An arginine on a helix of the Phage XkdN-like protein marked the site for this nanobody, which met it with two aspartates and two leucines. Every structure and binding outcome described here was computed, and none was measured.

Target sequence: MLITGDMLLENSKKINSDKREKIKIYIKELDGDLECELLNKEDYLDLILSKEKDKDLEVIYNSCSIFRDDRLIEKLGCKSNPVSVVSKVLKDPTIYRLADLILVASGYGEKDLVSIVEETKN

Starting nanobody: EVQLVESGGGLVQPGGSLTLSCAASGSSFILNYMAWYRQAPGKKRELVAGILDDGLAAYMDSVKGRFTISRDNAKNSVYLQMNSLRAEDTAVYYCAAQESYSDSKRYWGQGTLVTVSS

This is the structural model for those sequences.
């Protein structure tokens, strides 16, 4: 079934919210809780359109405000590339799992959200 | 096809505890993501807690410290231990799962009612 204008209008009412849901994630390597926000539609669109090579870092940086702390970024020498602060304070396995959790908890499985439609054969 | 069956809902007093269980069937693989959502009357369904196959978990702020999500990969099951229950926790609780992080359908259970009242 092709998407209709009425379907778009109804979905717009459901998804346009100014409030992001907050979650806490226990990080074993830090033995502490990280506060993050679930990604909204604008955040996800910005992520997939971003030229940032390290998409996992960008997910975490934008979701978790503690990494957007100017003092932390400066102390770790990341002013020229603030997103890289995440890789200075978390090990790669933690980064990959954390980014996956944030995305799936936000409702985004990258390959599951959009796909190329093959025409019906028959 | 994955099917999810919740159990453990019921009536409890404020300050009480309850354990929800959700068993998955129909998957040959460990489910990469399992979660609990809830829907209170007149409200939209919201994430309560989610957990990956390695145990990394996320909790909504209002339940952190009171609720604990856990899973048993051998049984493809997820659990929600709910302590210090409040009237605001009254909702239908839904189990959710995804087989993988990408290119995967999200499955939902039928829900189990939790009522917190004195």
């Amino acid at each position: 079934m092709l998407i209709t204008g009425d379907m778009l209008l109804e979905n717009s009412k459901k998804i346009n919210s100014d409030k992001r849901e907050k979650i806490k994630i226990y990080i074993k390597e830090l033995d502490g809780d990280l506060e993050c926000e679930l990604l909204n539609k604008e955040d996800y669109l910005d992520l997939i359109l971003s030229k940032e090579k390290d998409k996992d870092l960008e997910v975490i940086y934008n979701s978790c405000s503690i990494f957007r702390d100017d003092r932390l970024i400066e102390k770790l020498g990341c002013k020229s590339n603030p997103v890289s602060v995440v890789s200075k304070v978390l090990k790669d396995p933690t980064i990959y799992r954390l980014a996956d959790l944030i995305l799936v908890a936000s409702g985004y499985g990258e390959k599951d959200l959009v796909s190329i439609v093959e025409e019906t054969k028959n | 096809e994955v099917q999810l069956v919740e159990s453990g809902g019921g009536l409890v007093q404020p300050g009480g505890s309850l354990t929800l269980s959700c068993a998955a069937s129909g998957s040959s693989f460990i489910l990469n993501y399992m979660a609990w959502y809830r829907q209170a009357p007149g409200k939209k369904r919201e994430l309560v807690a989610g957990i990956l196959d390695d145990g990394l978990a996320a909790y909504m702020d209002s339940v952190k410290g009171r609720f604990t999500i856990s899973r048993d990969n051998a049984k493809n099951s997820v659990y929600l231990q709910m302590n210090s229950l409040r009237a605001e926790d009254t909702a239908v609780y839904y189990c959710a799962a995804q087989e993988s992080y990408s290119d995967s359908k999200r499955y939902w259970g039928q829900g189990t009612l939790v009522t917190v009242s004195s």

Residues are numbered sequentially along each chain, not by an antibody scheme. In the starting model, the binder's CDR2 lay against that arginine, Arg97, and the target's nearby Leu101 and Ile25. Binder Tyr59 and Asp61 made backbone hydrogen bonds to a target strand, while CDR1 and CDR3 reached the target's Val104. Each design was compared with the baseline, meaning the best design up to that point.

## Design 1: L56Y

With L56Y, the nanobody was predicted to bind far less readily. Binder Leu56 had nestled against the target's Ile25, Arg97 and Leu101, whereas the tyrosine variant could not be placed with confidence. A leucine suits such a largely nonpolar niche, and a longer, rigid ring with a polar tip probably fitted it poorly. The baseline stayed.

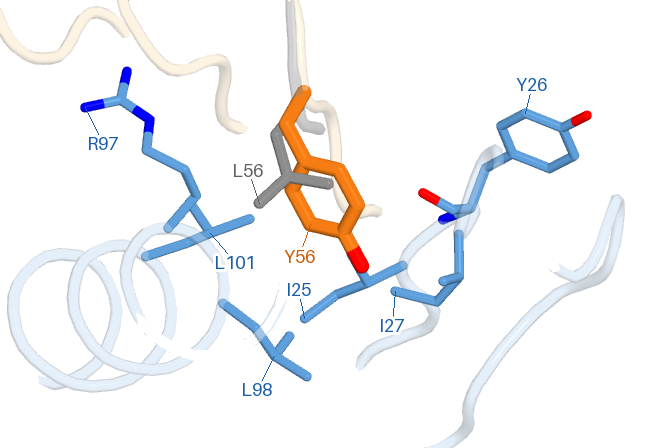
L56Y laid onto the earlier design's pose, with the old side chain gray, the new one orange, and target residues including Ile25, Arg97 and Leu101 blue. Only one of the repeated predictions is pictured each time, with dashes for its possible hydrogen bonds; the description keeps to bonds found in a majority of the models.

## Design 2: Y33F

With Y33F in place, the modelled binder engaged the target less well than the baseline did. Tyr33 in CDR1 had rested on the target's Leu101 and Val104, and no reliable pose emerged with phenylalanine. Only a hydroxyl was removed, so those packing contacts did not explain the loss. Tyrosine was kept.

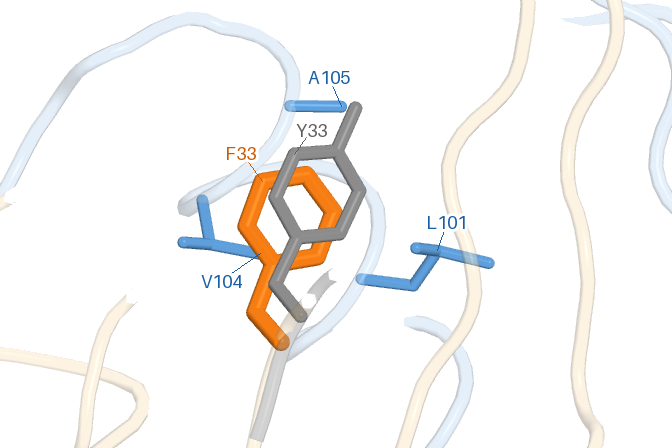
Y33F beside target Leu101, Val104 and Ala105.

## Design 3: L52F

The expectation for L52F was much weaker binding. Binder Leu52 had lain against the target's Arg97 and Leu101, and the variant's position on the target was uncertain. Both side chains are hydrophobic, which suggested that size or shape was the problem. The change was dropped.

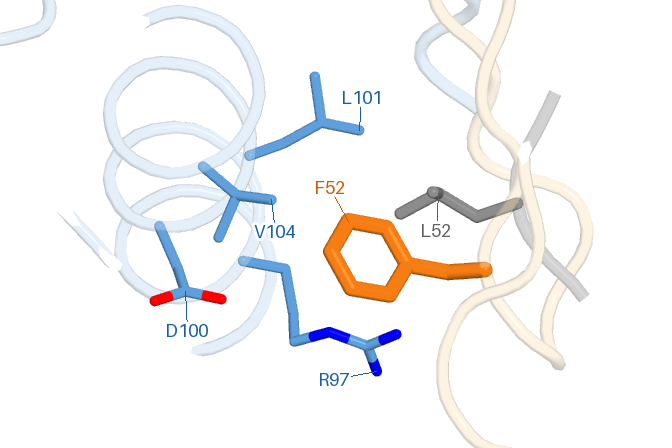
L52F with target Arg97, Asp100, Leu101 and Val104.

## Design 4: D54Y

A look at D54Y showed severely impaired binding in the prediction. Binder Asp54 had formed a salt bridge with target Arg97, and the tyrosine variant found no convincing placement. Losing the negative charge beside the arginine was a likely cause, though the added bulk may also have mattered. Aspartate stayed.

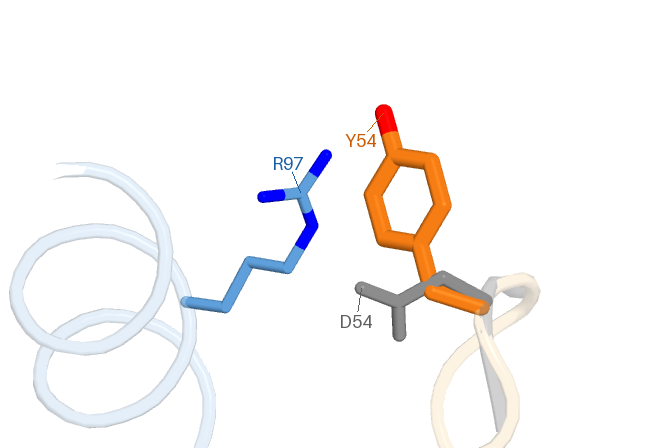
D54Y next to target Arg97.

## Design 5: D103K

D103K came out behind the baseline in predicted binding. Asp103 in CDR3 had only grazed target Lys111, and the lysine variant gave no dependable pose. Reversing the charge near a target lysine may have introduced repulsion, although so faint a contact was thin evidence. The change was set aside.

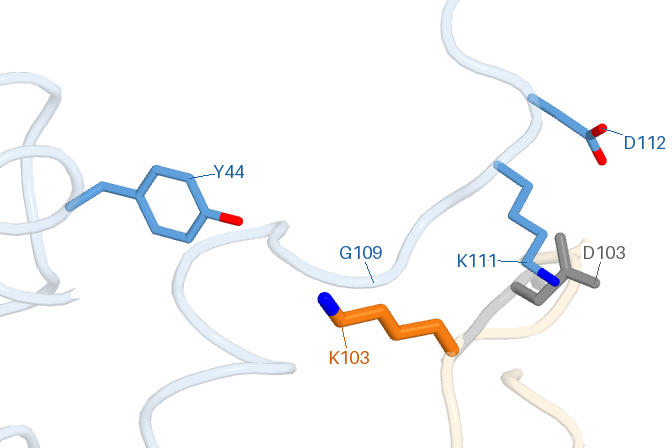
D103K among target Tyr44, Gly109, Lys111 and Asp112.

## Design 6: K105R

Computed binding after K105R was about on par with the baseline. Binder Lys105 had hardly reached target Asp112, while arginine lay against it and formed a salt bridge. Binder Asn32 also gained a hydrogen bond to target Asp100. Charged and polar groups must shed water to pair up, which may be why these additions brought no clear gain. Lysine was retained.

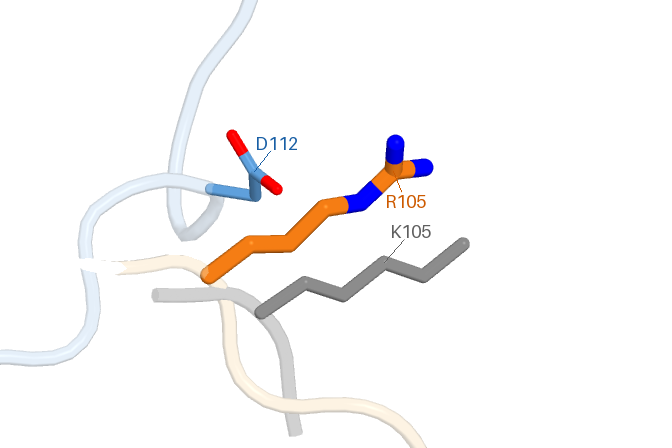
K105R beside target Asp112.

## Design 7: F29S

Carrying F29S, the nanobody was predicted to bind more readily. Neither phenylalanine nor serine at this CDR1 position held a lasting contact with the target, so direct contacts did not explain the gain. A small polar residue might have let the loop settle more favorably. F29S entered the baseline.

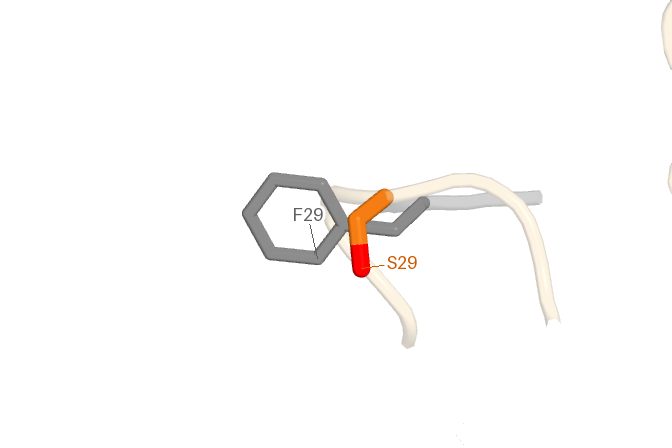
F29S, with no target residue near enough to be drawn.

## Design 8: L56W

With L56W in place, predicted engagement was far worse than for the new baseline. Leucine had fitted against target Ile25, Arg97 and Leu101, but tryptophan left the complex without a trustworthy arrangement. As with tyrosine, a large, flat side chain was probably the wrong shape for this niche. Leucine stayed.

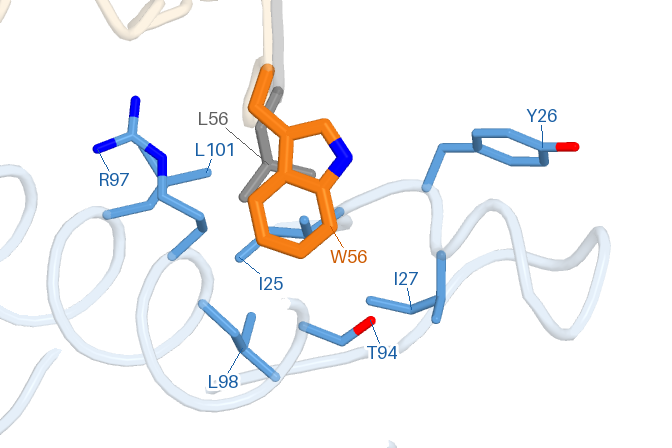
L56W amid target residues including Ile25, Arg97, Leu98 and Leu101.

## Design 9: Y59F

Y59F was expected to leave binding essentially unchanged. Binder residue 59 made the same backbone-to-backbone hydrogen bond with target Lys24 before and after. That bond does not involve the side chain, and the hydroxyl appeared dispensable here, unlike at binder position 33. With nothing gained, the baseline kept tyrosine.

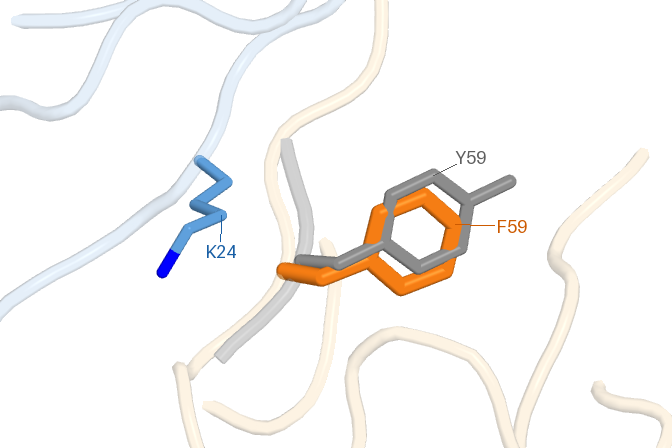
Y59F alongside target Lys24.

## Design 10: K105Y

On examination, K105Y greatly impaired modelled binding. Binder Lys105 had only brushed target Lys111 and Asp112, whereas tyrosine pressed against both and hydrogen-bonded to Asp112. These extra contacts did not account for the decline. Since arginine had been tolerated, the position may have favored a flexible, positively charged side chain. The change was not kept.

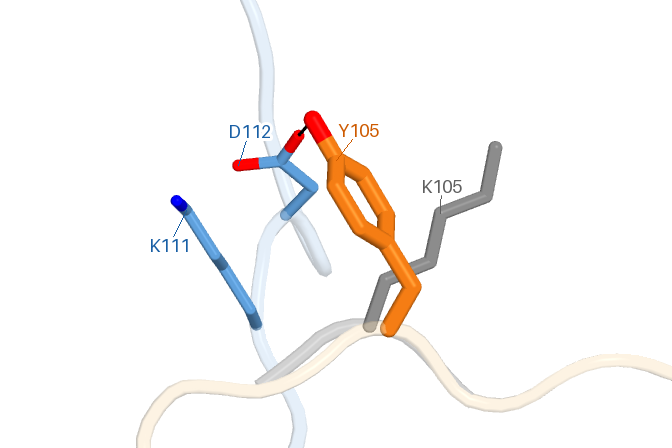
K105Y with target Lys111 and Asp112.

## Design 11: D103Y

When D103Y was modelled, it fell behind the baseline. The backbone hydrogen bond from binder residue 103 to target Gly109, present in this baseline, survived, and the ring added packing against target Lys111. Both lysine and tyrosine had now fared worse than aspartate, suggesting that its negative charge or small size was worth more than added contact. Aspartate remained.

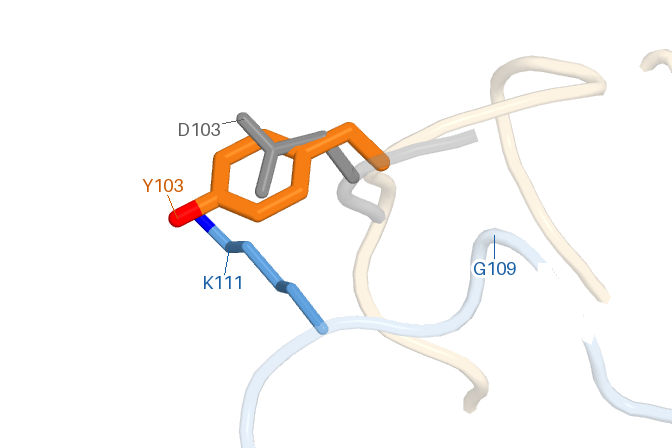
D103Y near target Gly109 and Lys111.

## Design 12: L56F

Predicted binding after L56F was worse than that of the baseline. Phenylalanine kept leucine's contacts with target Ile25, Arg97 and Leu101 and also reached Ile27 and Leu98. It cost less than the larger aromatics had, as might happen in a niche that accommodates a ring only with strain. Leucine was again retained.

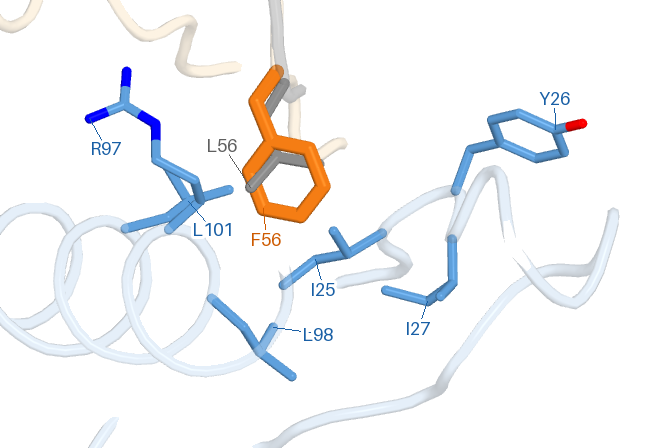
L56F among target residues including Ile25, Ile27, Arg97, Leu98 and Leu101.

## Design 13: D103K

Given D103K, this time on top of F29S, the nanobody was predicted to bind far less readily. Binder Asp103 had shared a backbone hydrogen bond with target Gly109, and the lysine variant again could not be positioned reliably. Lysine can make the same backbone bond, so its charge or length was the likelier fault. The baseline stood.

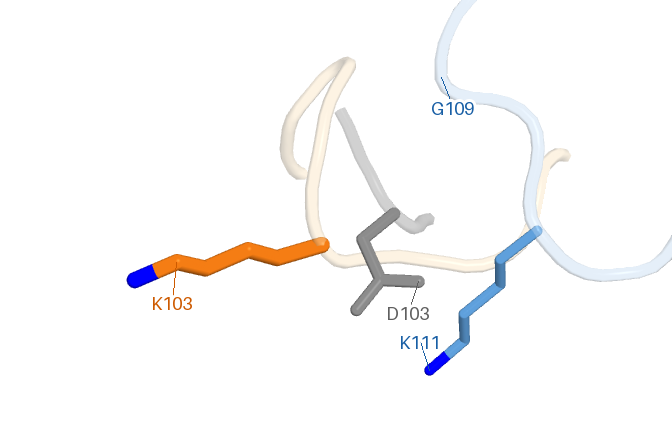
D103K beside target Gly109 and Lys111.

## Design 14: Y101R

With Y101R in place, the target was engaged far better in the prediction. In the baseline, Tyr101 of CDR3 had simply leaned on target Asp100. Arginine formed salt bridges with the target's Asp56 and Glu110, packed against its Tyr96, Asp100 and Glu110, and made a backbone hydrogen bond with Glu110. Binder Leu52 also came into contact with target Asp100.

This part of the target is acidic, and a long side chain ending in a positive charge probably complemented it much better than a neutral ring. Y101R joined F29S in the baseline.

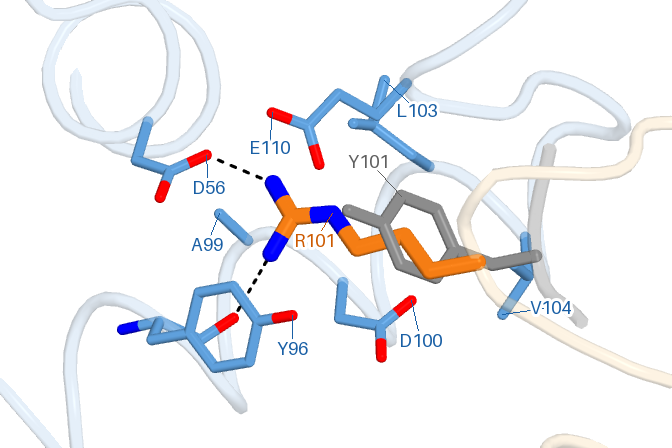
Y101R with target residues including Asp56, Tyr96, Asp100 and Glu110.

## Design 15: N32F

N32F was expected to strengthen binding. Asn32 in CDR1 had hydrogen-bonded to target Asp100, whereas phenylalanine lay across both Asp100 and Val104. Binder Gln98 gained contact with target Val104, and binder Arg101 exchanged its salt bridge to target Asp56 for one to Asp100. Binder Leu52 lost its contact with that aspartate.

Covering the nonpolar valine, and perhaps freeing Asp100 to pair with the arginine, plausibly outweighed the lost hydrogen bond. N32F was carried forward.

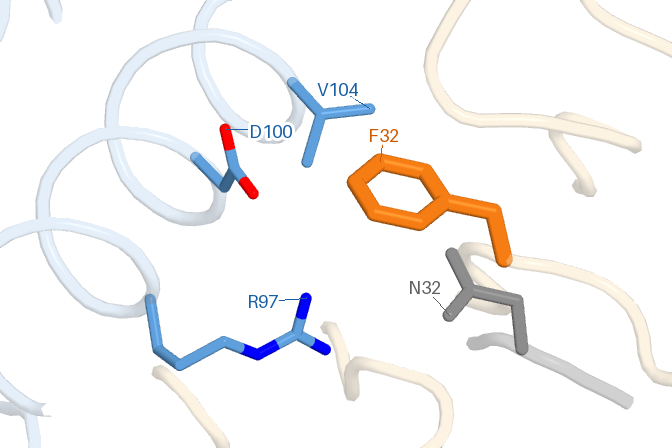
N32F beside target Arg97, Asp100 and Val104.

## Design 16: S104H

A look at S104H showed little movement in computed binding. Binder Ser104 had touched target Gly109 and shared a backbone hydrogen bond with Lys111. Histidine spread along the target loop from Gly109 to Asp112, hydrogen-bonding to the backbone of Lys111 and Asp112. The broader contact brought no evident benefit, perhaps because ordering a loop has its own cost. Serine stayed.

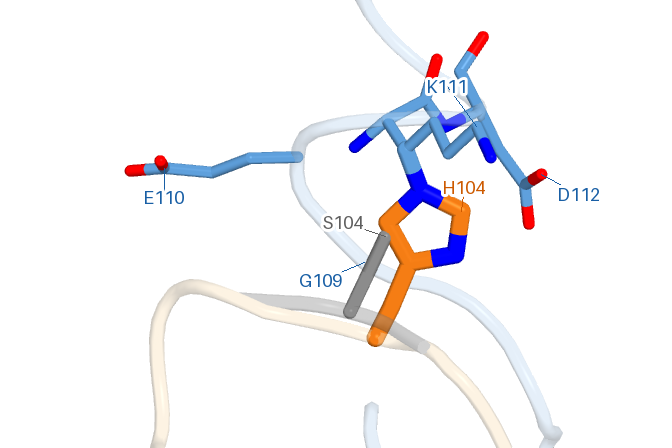
S104H along target Gly109, Glu110, Lys111 and Asp112.

## Design 17: L56I

L56I came out far behind the baseline in predicted binding. Isoleucine touched the same target residues as leucine: Ile25, Arg97 and Leu101. Elsewhere, binder Tyr33 lost its contact with target Leu101, and binder Gln98 with target Val104. Binder Leu52 picked up target Asp100, and binder Asp103 gained a backbone hydrogen bond to target Gly109.

Isoleucine matches leucine in size but branches closer to the backbone, which may have shifted the neighboring packing. Together with the aromatic variants, this pointed to a need for leucine's particular shape, and leucine was kept.

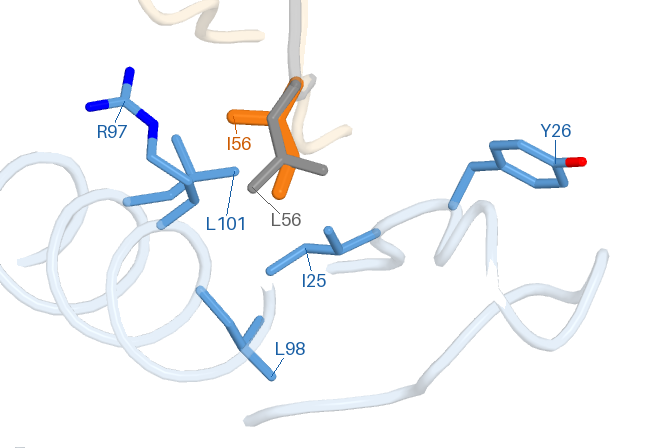
L56I among target residues including Ile25, Arg97 and Leu101.

## Design 18: Y59R

Modelled binding after Y59R was far worse than that of the baseline. The backbone hydrogen bond to target Lys24 persisted, while binder Gln98 lost contact with target Val104 and binder Asp103 gained a backbone bond to target Gly109. These shifts did not clearly explain so large a drop. Because phenylalanine had been tolerated, the ring may have supported the binder's local structure, or a positive charge may have been unwelcome near target Lys24. The change was discarded.

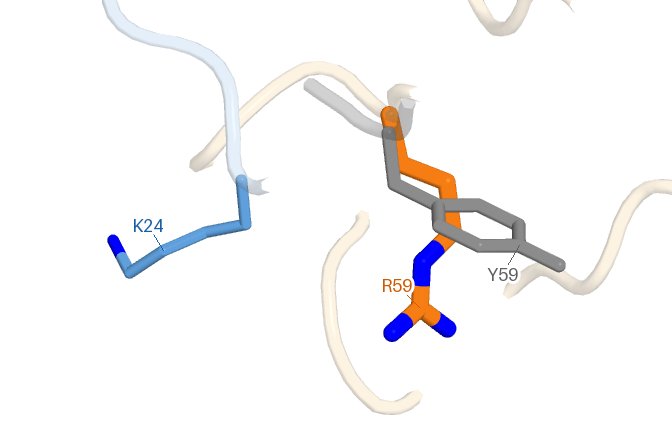
Y59R next to target Lys24.

## The resulting binder

The best design combined F29S+N32F+Y101R and was predicted to bind far better than the starting nanobody.

Final sequence: EVQLVESGGGLVQPGGSLTLSCAASGSSSILFYMAWYRQAPGKKRELVAGILDDGLAAYMDSVKGRFTISRDNAKNSVYLQMNSLRAEDTAVYYCAAQESRSDSKRYWGQGTLVTVSS

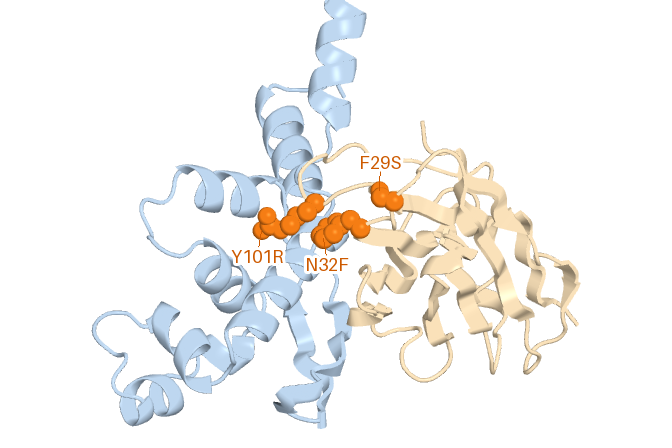
The whole final complex, with the target pale blue, the binder pale orange, and the side chains changed by F29S+N32F+Y101R as orange spheres.

The predictions favored a closely fitted hydrophobic center over the target's Ile25, Leu101 and Val104, with leucines at binder positions 52 and 56, tyrosine at 33 and phenylalanine at 32. Around it they favored complementary charges: binder Asp53 and Asp54 facing target Arg97, and an arginine at binder position 101 facing the acidic patch around target Asp100. Backbone hydrogen bonds from binder residues 59 and 61 held the target strand, with either tyrosine or phenylalanine acceptable at 59. Elsewhere on the binder, the models preferred serine to phenylalanine at 29, aspartate at 103, and lysine or arginine at 105.

The binder changes they disfavored were aromatic rings at 52, 54, 56, 103 or 105, isoleucine at 56, a positive side chain at 59 or 103, and removal of the Tyr33 hydroxyl. Extra contacts with the target loop around Lys111 and Asp112 never improved predicted binding, so matching shape and charge along the helix appeared more valuable than simply touching more of the target.